The surface this binder covers belongs to an ArpU family transcriptional regulator from Paenibacillus. Most of it runs along a helix near the target's C-terminus, starting with basic side chains, crossing a small hydrophobic patch and ending at a glutamate. A loop near the target's N-terminus lies alongside. The binder, a 74-residue minibinder, meets this surface with two helices.

The target sequence: MNRMIVKSVTPQFDKNQLLNAMKSLFEQYDICKRTPGNPDRDEYASAVESAVERLSDKEKELITQRYMIDYYRKDYQVYSFILDPPISKETYMKIRHRAFSKLFIMLSEKGIVREGDV

The starting binder: NKPIEDGMDFDRDIIGLFNDLIAFHQRTLANAERDGLTPAEIARTESLVREHKAHAKFLSEHLAELEAMAAALQ

This is the structural model for those sequences.
């Protein structure tokens, strides 16, 4: 009986594997944005941006500020100093996990992330 | 109760995403002739609908378990 399954709702996703897959995705996105003009890299960046636009306002702001404007920002800089109002680390991680889950689902359809990466 | 409530909120949100994708793909299939989709594109879109329905069903069952747990704590 699985009545105690209260946290893991996306089948087969380990939280650490999802985090690592999304970090790799946004690292590639950063490269694509810094090297414009190549059709394949521009298409990659556009697909990521389109998926981010489908997120809720809170999710979109977190992902944009942490991963898309300056990939090398630290989490604490975002949740303590950049987001207005500031949010707790716990709230930040919850919003991020929800955002990453949605992004993985959407970008898997486009072949940009692979199920094996999580 | 916070972990249960958080799990219910997550399930509802992700179920919503799968339902949105299903609706989008069903519109794609409805317009397939107009838009010139190949048989391979049609088959892939049908497979995505089936897969997303299965995921939404799994999450709906998990959500129902969480709702029962929340009700039992009343």
């Amino acid at each position: 009986m699985n009545r105690m399954i209260v946290k893991s709702v996306t089948p087969q996703f380990d939280k650490n594997q999802l985090l690592n897959a999304m970090k790799s995705l946004f690292e590639q996105y950063d490269i694509c944005k810094r090297t414009p003009g190549n059709p394949d890299r521009d298409e990659y960046a556009s697909a990521v941006e389109s998926a981010v636009e489908r997120l809720s306002d809170k999710e979109k702001e977190l992902i944009t500020q942490r991963y898309m404007i300056d990939y090398y920002r630290k989490d604490y800089q975002v949740y303590s100093f950049i987001l207005d109002p500031p949010i707790s680390k716990e709230t930040y991680m919850k919003i991020r996990h929800r955002a990453f889950s949605k992004l993985f689902i959407m970008l898997s359809e486009k072949g940009i992330v692979r199920e094996g990466d999580v | 109760n916070k972990p249960i409530e958080d799990g219910m909120d997550f399930d509802r949100d992700i179920i919503g995403l799968f339902n949105d994708l299903i609706a989008f793909h069903q519109r794609t299939l409805a317009n397939a002739e107009r838009d010139g989709l190949t048989p391979a594109e049609i088959a892939r879109t049908e497979s995505l609908v089936r897969e997303h329905k299965a995921h939404a069903k799994f999450l709906s069952e998990h959500l129902a378990e969480l709702e029962a747990m929340a009700a039992a704590l009343q």

Every structure and binding effect described here is computed rather than measured. All mutations are in the binder, and each mutant is compared with the reference, the best design up to that point. Mutations carry forward only when a mutant becomes the new reference.

## Mutant 1: F58R/H62S

On the binder's second helix, F58 rests against target P11, while H62 has no consistent partner. For F58R/H62S, the prediction is that binding worsens sharply. The mutant cannot be placed reliably on the target, and the loss cannot be assigned to either mutation.

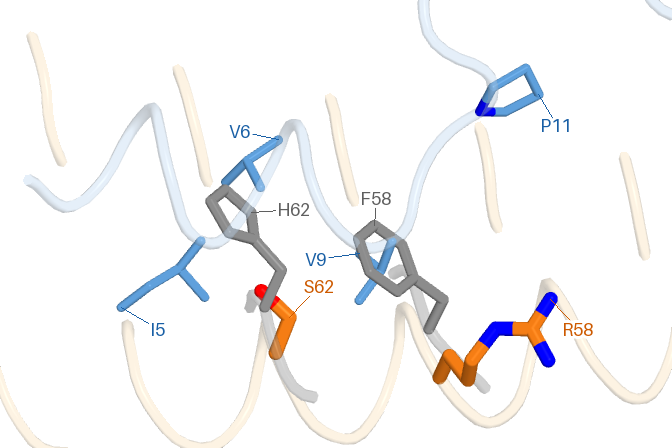
F58R/H62S near target I5, V6, V9 and P11, with old side chains in gray, new ones in orange and target residues in blue. Throughout, dashed lines are the polar contacts of just the one model drawn; only those that persist from model to model count as bonds in the text.

## Mutant 2: H52R

Binder H52, on the second helix, lies against target E109 and hydrogen-bonds to it. H52R leaves predicted binding about unchanged. The arginine keeps the packing and forms a salt bridge with E109, apparently trading one polar interaction for another of similar worth.

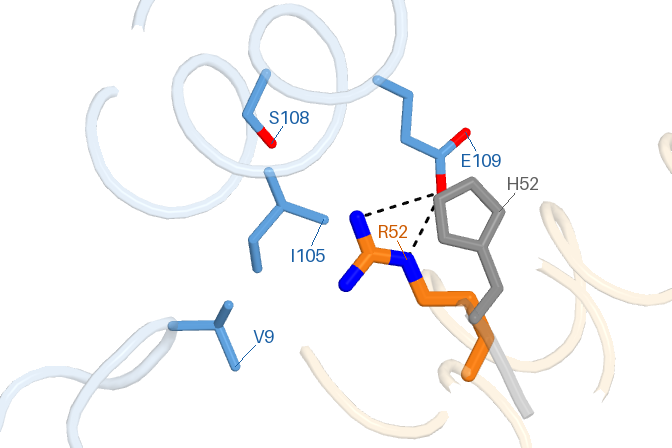
H52R beside target I105, S108 and E109.

## Mutant 3: L21A/H62L

L21, on the binder's first helix, touches target E109, and binder H62 makes no lasting contact. If we introduce L21A/H62L, we see much looser predicted binding, with no well-defined complex. Alanine may leave a gap where leucine sat, though H62L could also contribute.

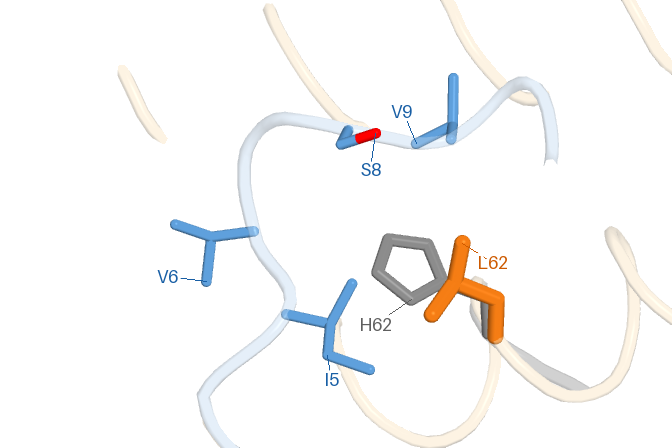
H62L, overlaid on the reference pose, near target I5, V6, S8 and V9.

## Mutant 4: F18Y/H25R

On the first helix, F18 packs against target I105 and H25 hydrogen-bonds to target E109. With F18Y/H25R, computed binding worsens greatly, and no dependable pose emerges. A hydroxyl beside a hydrophobic residue could be costly, as could a longer side chain at an existing hydrogen bond, but the pair does not separate these effects.

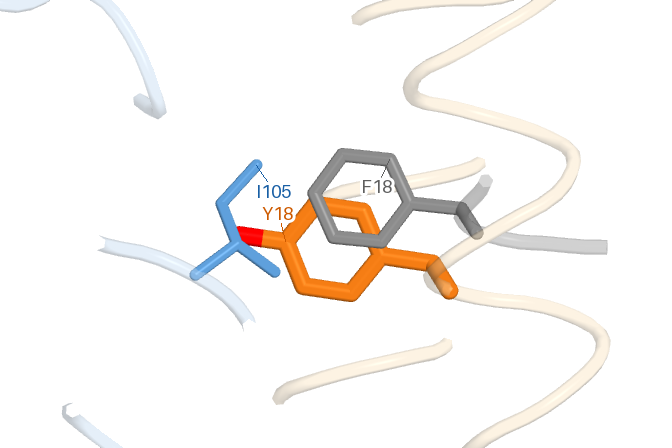
F18Y next to target I105.

## Mutant 5: L17V

Binder L17 reaches from the first helix to target K102, I105 and M106. L17V greatly weakens predicted binding, leaving the binder's position uncertain. Valine is still hydrophobic, but it is shorter and branches next to the backbone, so it probably fills this patch poorly and suits the helix less well.

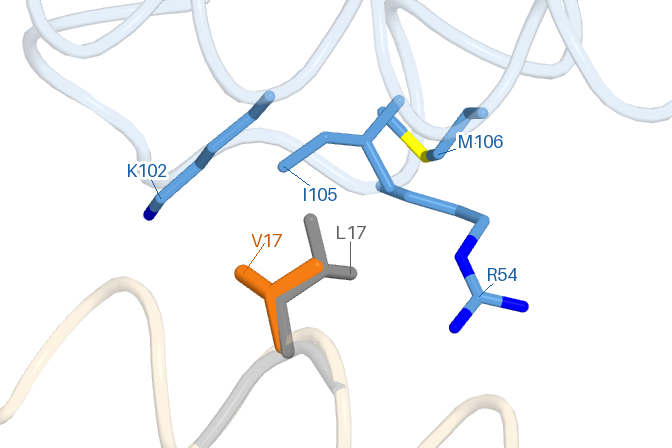
L17V, overlaid on the reference pose, among target R54, K102, I105 and M106.

## Mutant 6: K2H/E51S

K2, at the start of the first helix, sits near another positive charge, target K94. E51, on the second, has no regular partner. Introduce K2H/E51S, and modelled binding stays roughly steady. The binder shifts, and neither new residue holds a contact, which suggests that separating the two lysines gains little here.

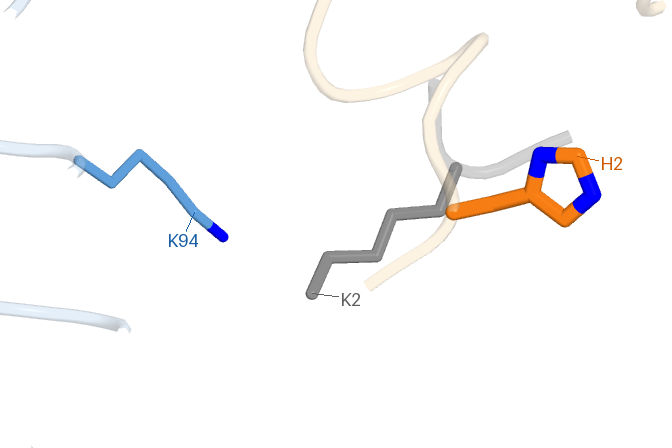
K2H near target K94.

## Mutant 7: D9I/L59F

D9, on the first helix, only grazes target R98, and L59, on the second, has no stable contact. For D9I/L59F, the computed result is that binding worsens severely. No trustworthy pose is available to explain it. Removing an acid near a basic surface and adding bulk at position 59 are both possible causes.

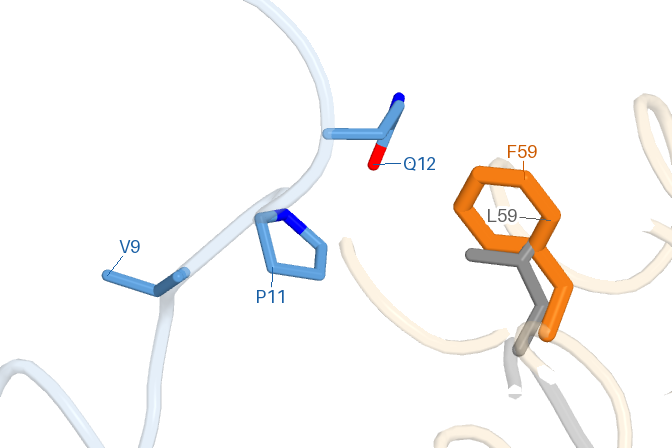
L59F beside target V9, P11 and Q12.

## Mutant 8: F10Y

The ring of F10, on the first helix, lies against target H97, R98 and S101. F10Y strengthens predicted binding and becomes the reference. Tyrosine keeps those contacts and adds a hydrogen bond to S101, while binder L59 settles against target P11. The likely benefit is a polar interaction gained without giving up the ring's packing.

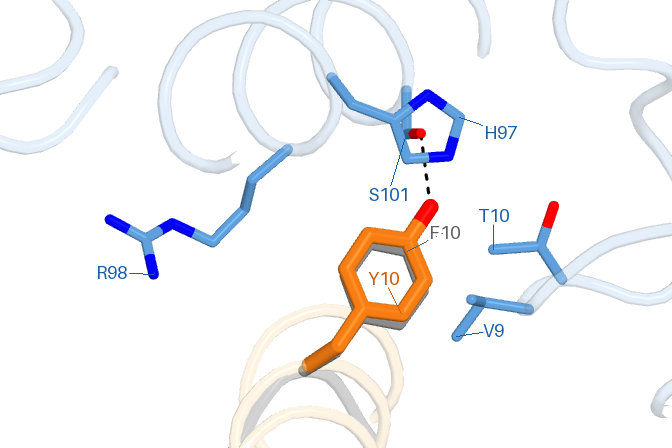
F10Y with target V9, T10, H97, R98 and S101.

## Mutant 9: D9E/L48F

In this reference, binder D9 has no persistent contact, and L48, on the second helix, touches target E109. If we introduce D9E/L48F, we see tighter predicted binding, and both mutations join the reference. E9 forms a salt bridge with target R98, plausibly thanks to its extra reach, and F48 presents a broader face to E109. Either or both could account for the gain.

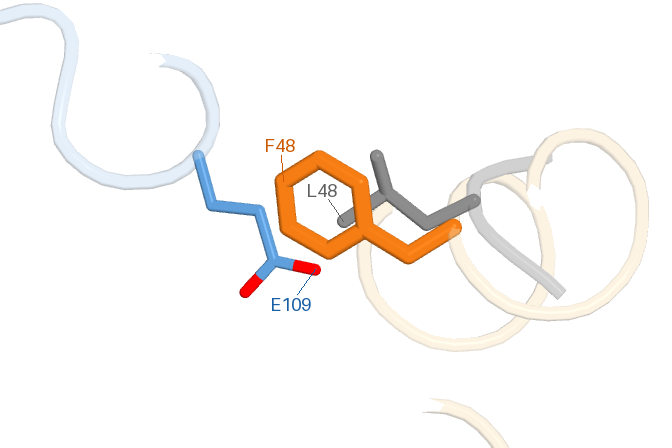
L48F next to target E109.

## Mutant 10: F58E

Binder F58 now has no consistent hold on the target. For F58E, the prediction is that binding holds, so the reference stands. Glutamate finds no partner either, which may be why such a large chemical change matters so little.

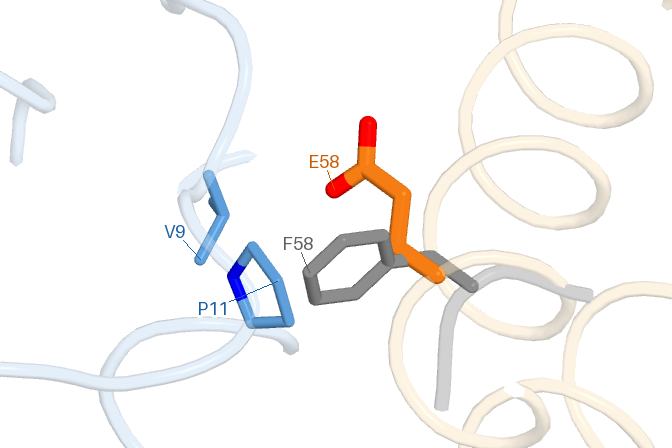
F58E near target V9 and P11.

## Mutant 11: F48Y/H62W

Binder F48 leans on target E109, while binder H62 remains unengaged. F48Y/H62W drastically weakens modelled binding, and the complex has no clear arrangement. The added hydroxyl or the bulky tryptophan might be hard to accommodate, but this mutant cannot tell us which.

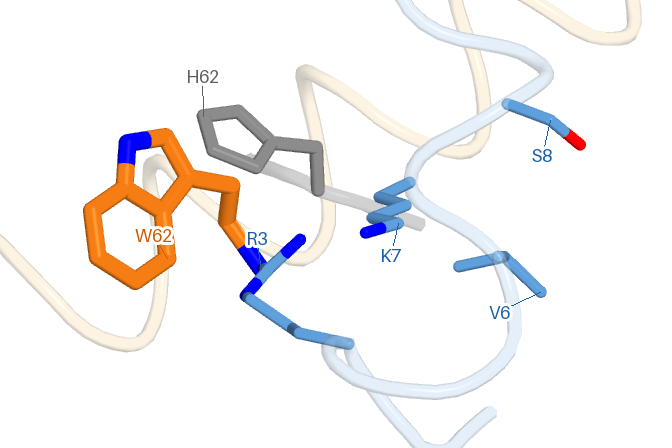
H62W near target R3, V6, K7 and S8.

## Mutant 12: F18S

Binder F18 covers target I105. With F18S in place, we see looser predicted binding. Serine makes no steady contact, and the binder shifts so that its H55 meets I105 and its H52 stops packing against target E109. A small polar residue probably leaves too much of the hydrophobic patch uncovered.

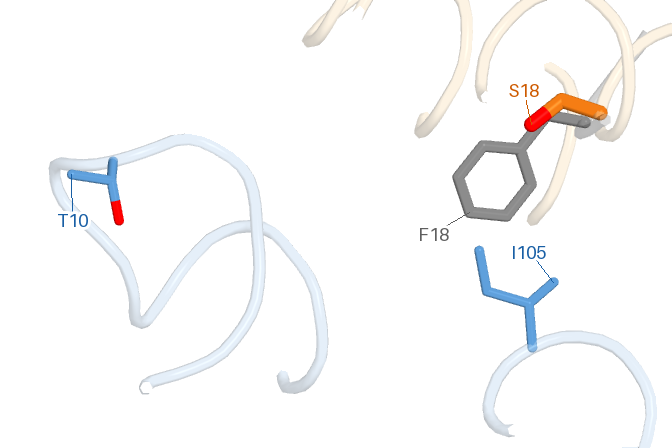
F18S with target T10 and I105.

## Mutant 13: D13Y

D13, on the first helix, packs against target R98 and forms salt bridges with R98 and K102, though the target's acidic E59 is also close. For D13Y, computed binding worsens sharply, with no convincing pose. Losing the salt bridges and inserting a large ring likely outweigh any relief from repulsion by E59.

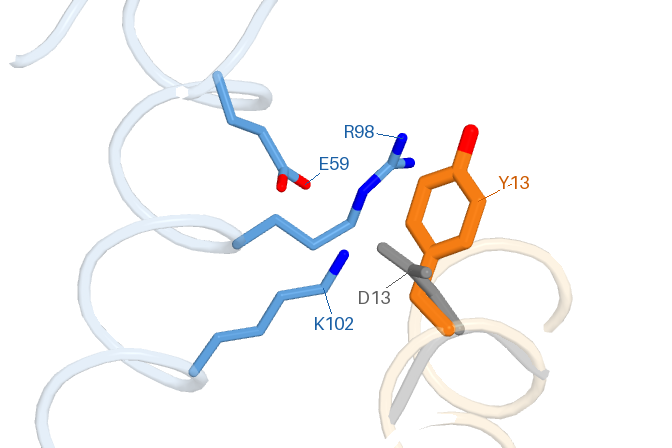
D13Y, overlaid on the reference pose, with target E59, R98 and K102.

## Mutant 14: H55V/M69W

On the second helix, H55 just brushes target P11, and M69 has no regular contact. H55V/M69W greatly weakens predicted binding. The mutant has no reliable placement, and the sparse original contacts do not explain the loss.

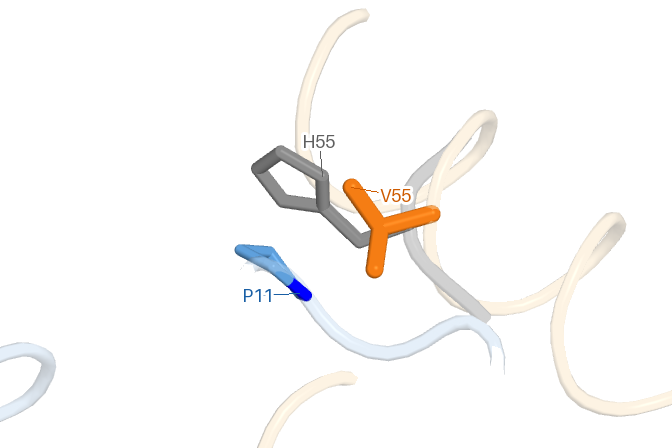
H55V near target P11.

## Mutant 15: F18L

The ring of binder F18 sits against target I105. If we introduce F18L, we see tighter modelled binding, and this mutant becomes the reference. Leucine keeps the I105 contact, and binder H25 now packs against target E109. Taken with F18S, this suggests that the site favors a substantial hydrophobic side chain, with leucine fitting more comfortably than a ring.

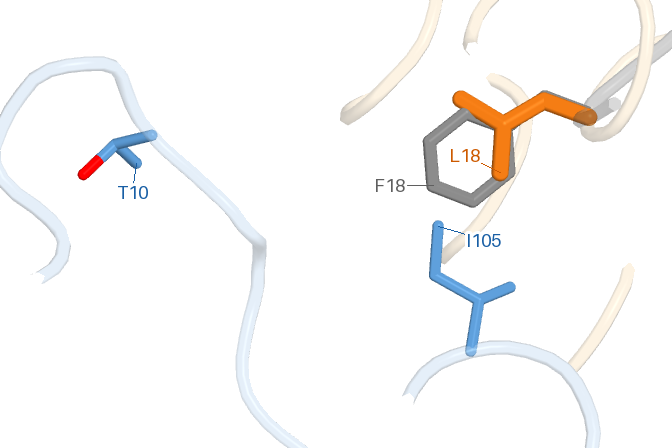
F18L with target T10 and I105.

## Mutant 16: F58R

In the current reference, binder F58 only skims target V9. For F58R alone, predicted binding improves, and the mutation is carried forward. Arginine lies against target P11, as does binder L59, while binder Y10 packs against target Q12 and binder D11 hydrogen-bonds to it. Closer engagement of the whole loop probably explains the gain. The loss with F58R/H62S may therefore reflect H62S, although the surrounding sequence also differs.

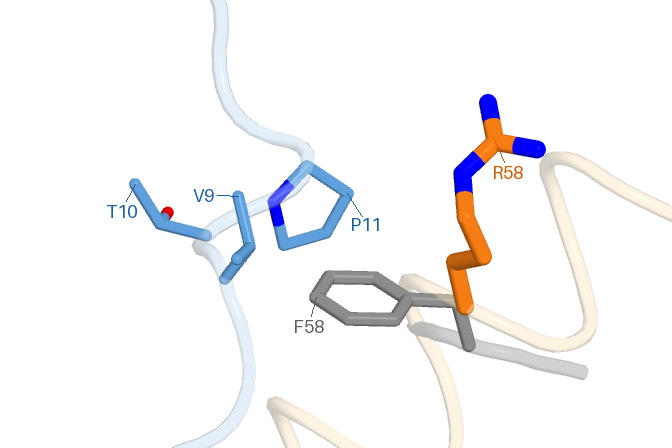
F58R beside target V9, T10 and P11.

## Mutant 17: Y10F

Binder Y10 now touches target Q12, H97 and S101, with a hydrogen bond to S101. Y10F weakens computed binding by a wide margin. Phenylalanine packs against target V9, H97, R98 and S101, but the hydrogen bond is gone and the pose shifts. Binder K2, D11 and H62 lose interactions with target E90, Q12 and P11, respectively. The hydroxyl seems to help hold the wider interface in register.

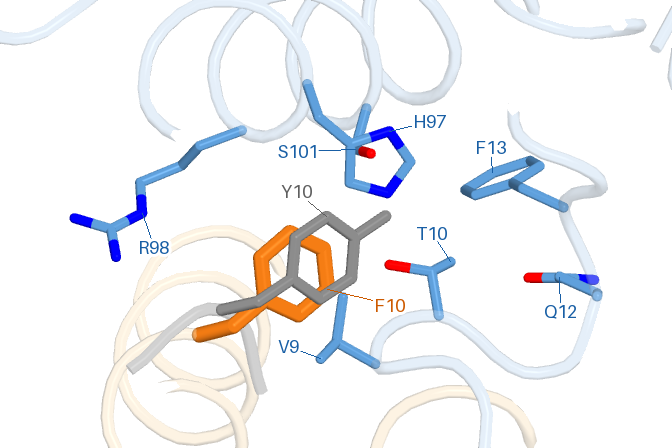
Y10F among target V9, Q12, H97, R98 and S101.

## Mutant 18: F48Y

Binder F48 rests on target E109. Introduce F48Y by itself, and we see far looser predicted binding. The binder adopts a different pose, with Y48 against target S24 and E27 and hydrogen-bonded to E27. The hydroxyl may be poorly tolerated at the original site, which could also contribute to the F48Y/H62W result.

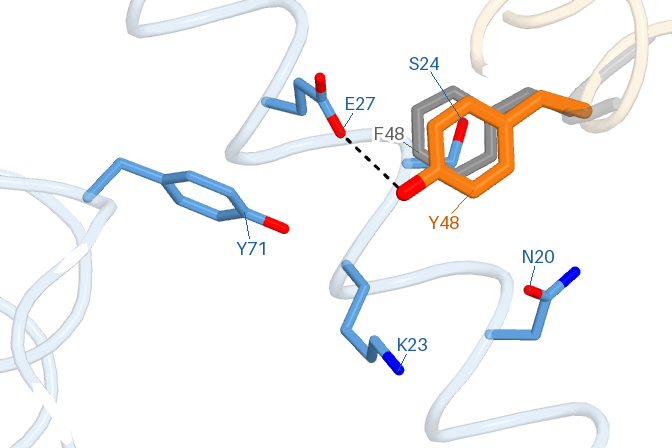
F48Y, with the reference binder overlaid on the new pose, near target N20, K23, S24, E27 and Y71.

## Mutant 19: L21N

Binder L21 makes only glancing contact with target R54, I105, M106 and E109. For L21N, the prediction is that binding worsens greatly. Asparagine hydrogen-bonds to R54 and E109, and binder E51 is no longer near the like charge of target E115, but binder L17 loses its contact with M106. The new bonds probably fail to repay the cost of placing a polar amide beside the hydrophobic patch.

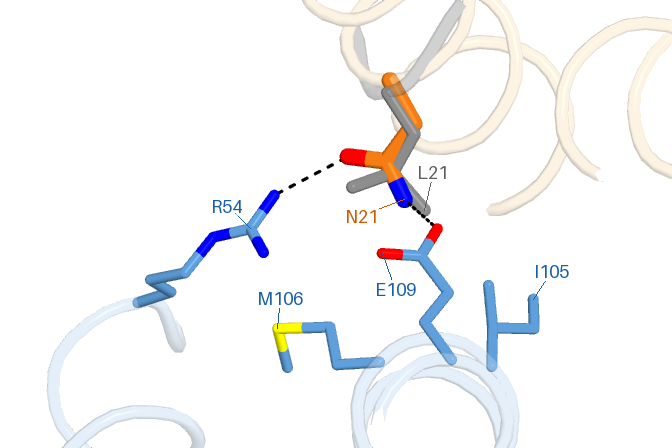
L21N among target R54, I105, M106 and E109.

## What the target wants

The best design of the series carries D9E/F10Y/F18L/L48F/F58R. It is predicted to bind far better than the start, and its interface is modelled with confidence.

Its sequence: NKPIEDGMEYDRDIIGLLNDLIAFHQRTLANAERDGLTPAEIARTESFVREHKAHAKRLSEHLAELEAMAAALQ

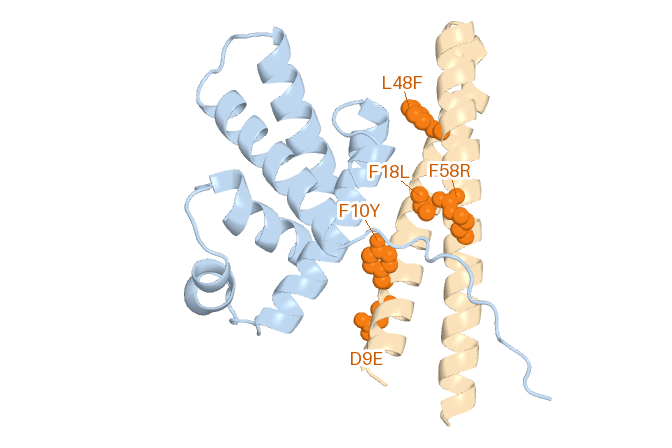
The final complex, with the target in pale blue, the binder in pale orange and side chains that differ from the start as orange spheres.

At the center, the predictions favor hydrophobic side chains of the right shape: leucines at binder positions 17 and 18 over the target's I105 and M106 patch, flanked by binder I14 and L21. Toward the basic end they favor acids, with binder D6, E9 and D13 facing target K94, R98 and K102. Among these acids, tyrosine is preferred at position 10, where it supplies both packing and a hydrogen bond to target S101.

Around target E109, the favored arrangement combines hydrogen bonds from binder H25, H52 and R44, the last to the backbone, with packing from F48. Arginine serves about as well as histidine at 52. At the target's loop, binder R58 is favored, joining L59 and H62 against P11.

The predictions argue against valine at binder position 17, small polar residues at 18 or 21, and tyrosine at 13 or 48. Mutations at 55, 59 and 62 also call for caution, though they appear only in pairs. Above all, polar groups need the right surroundings: the same added hydroxyl improves predicted binding at position 10 and sharply worsens it at 48.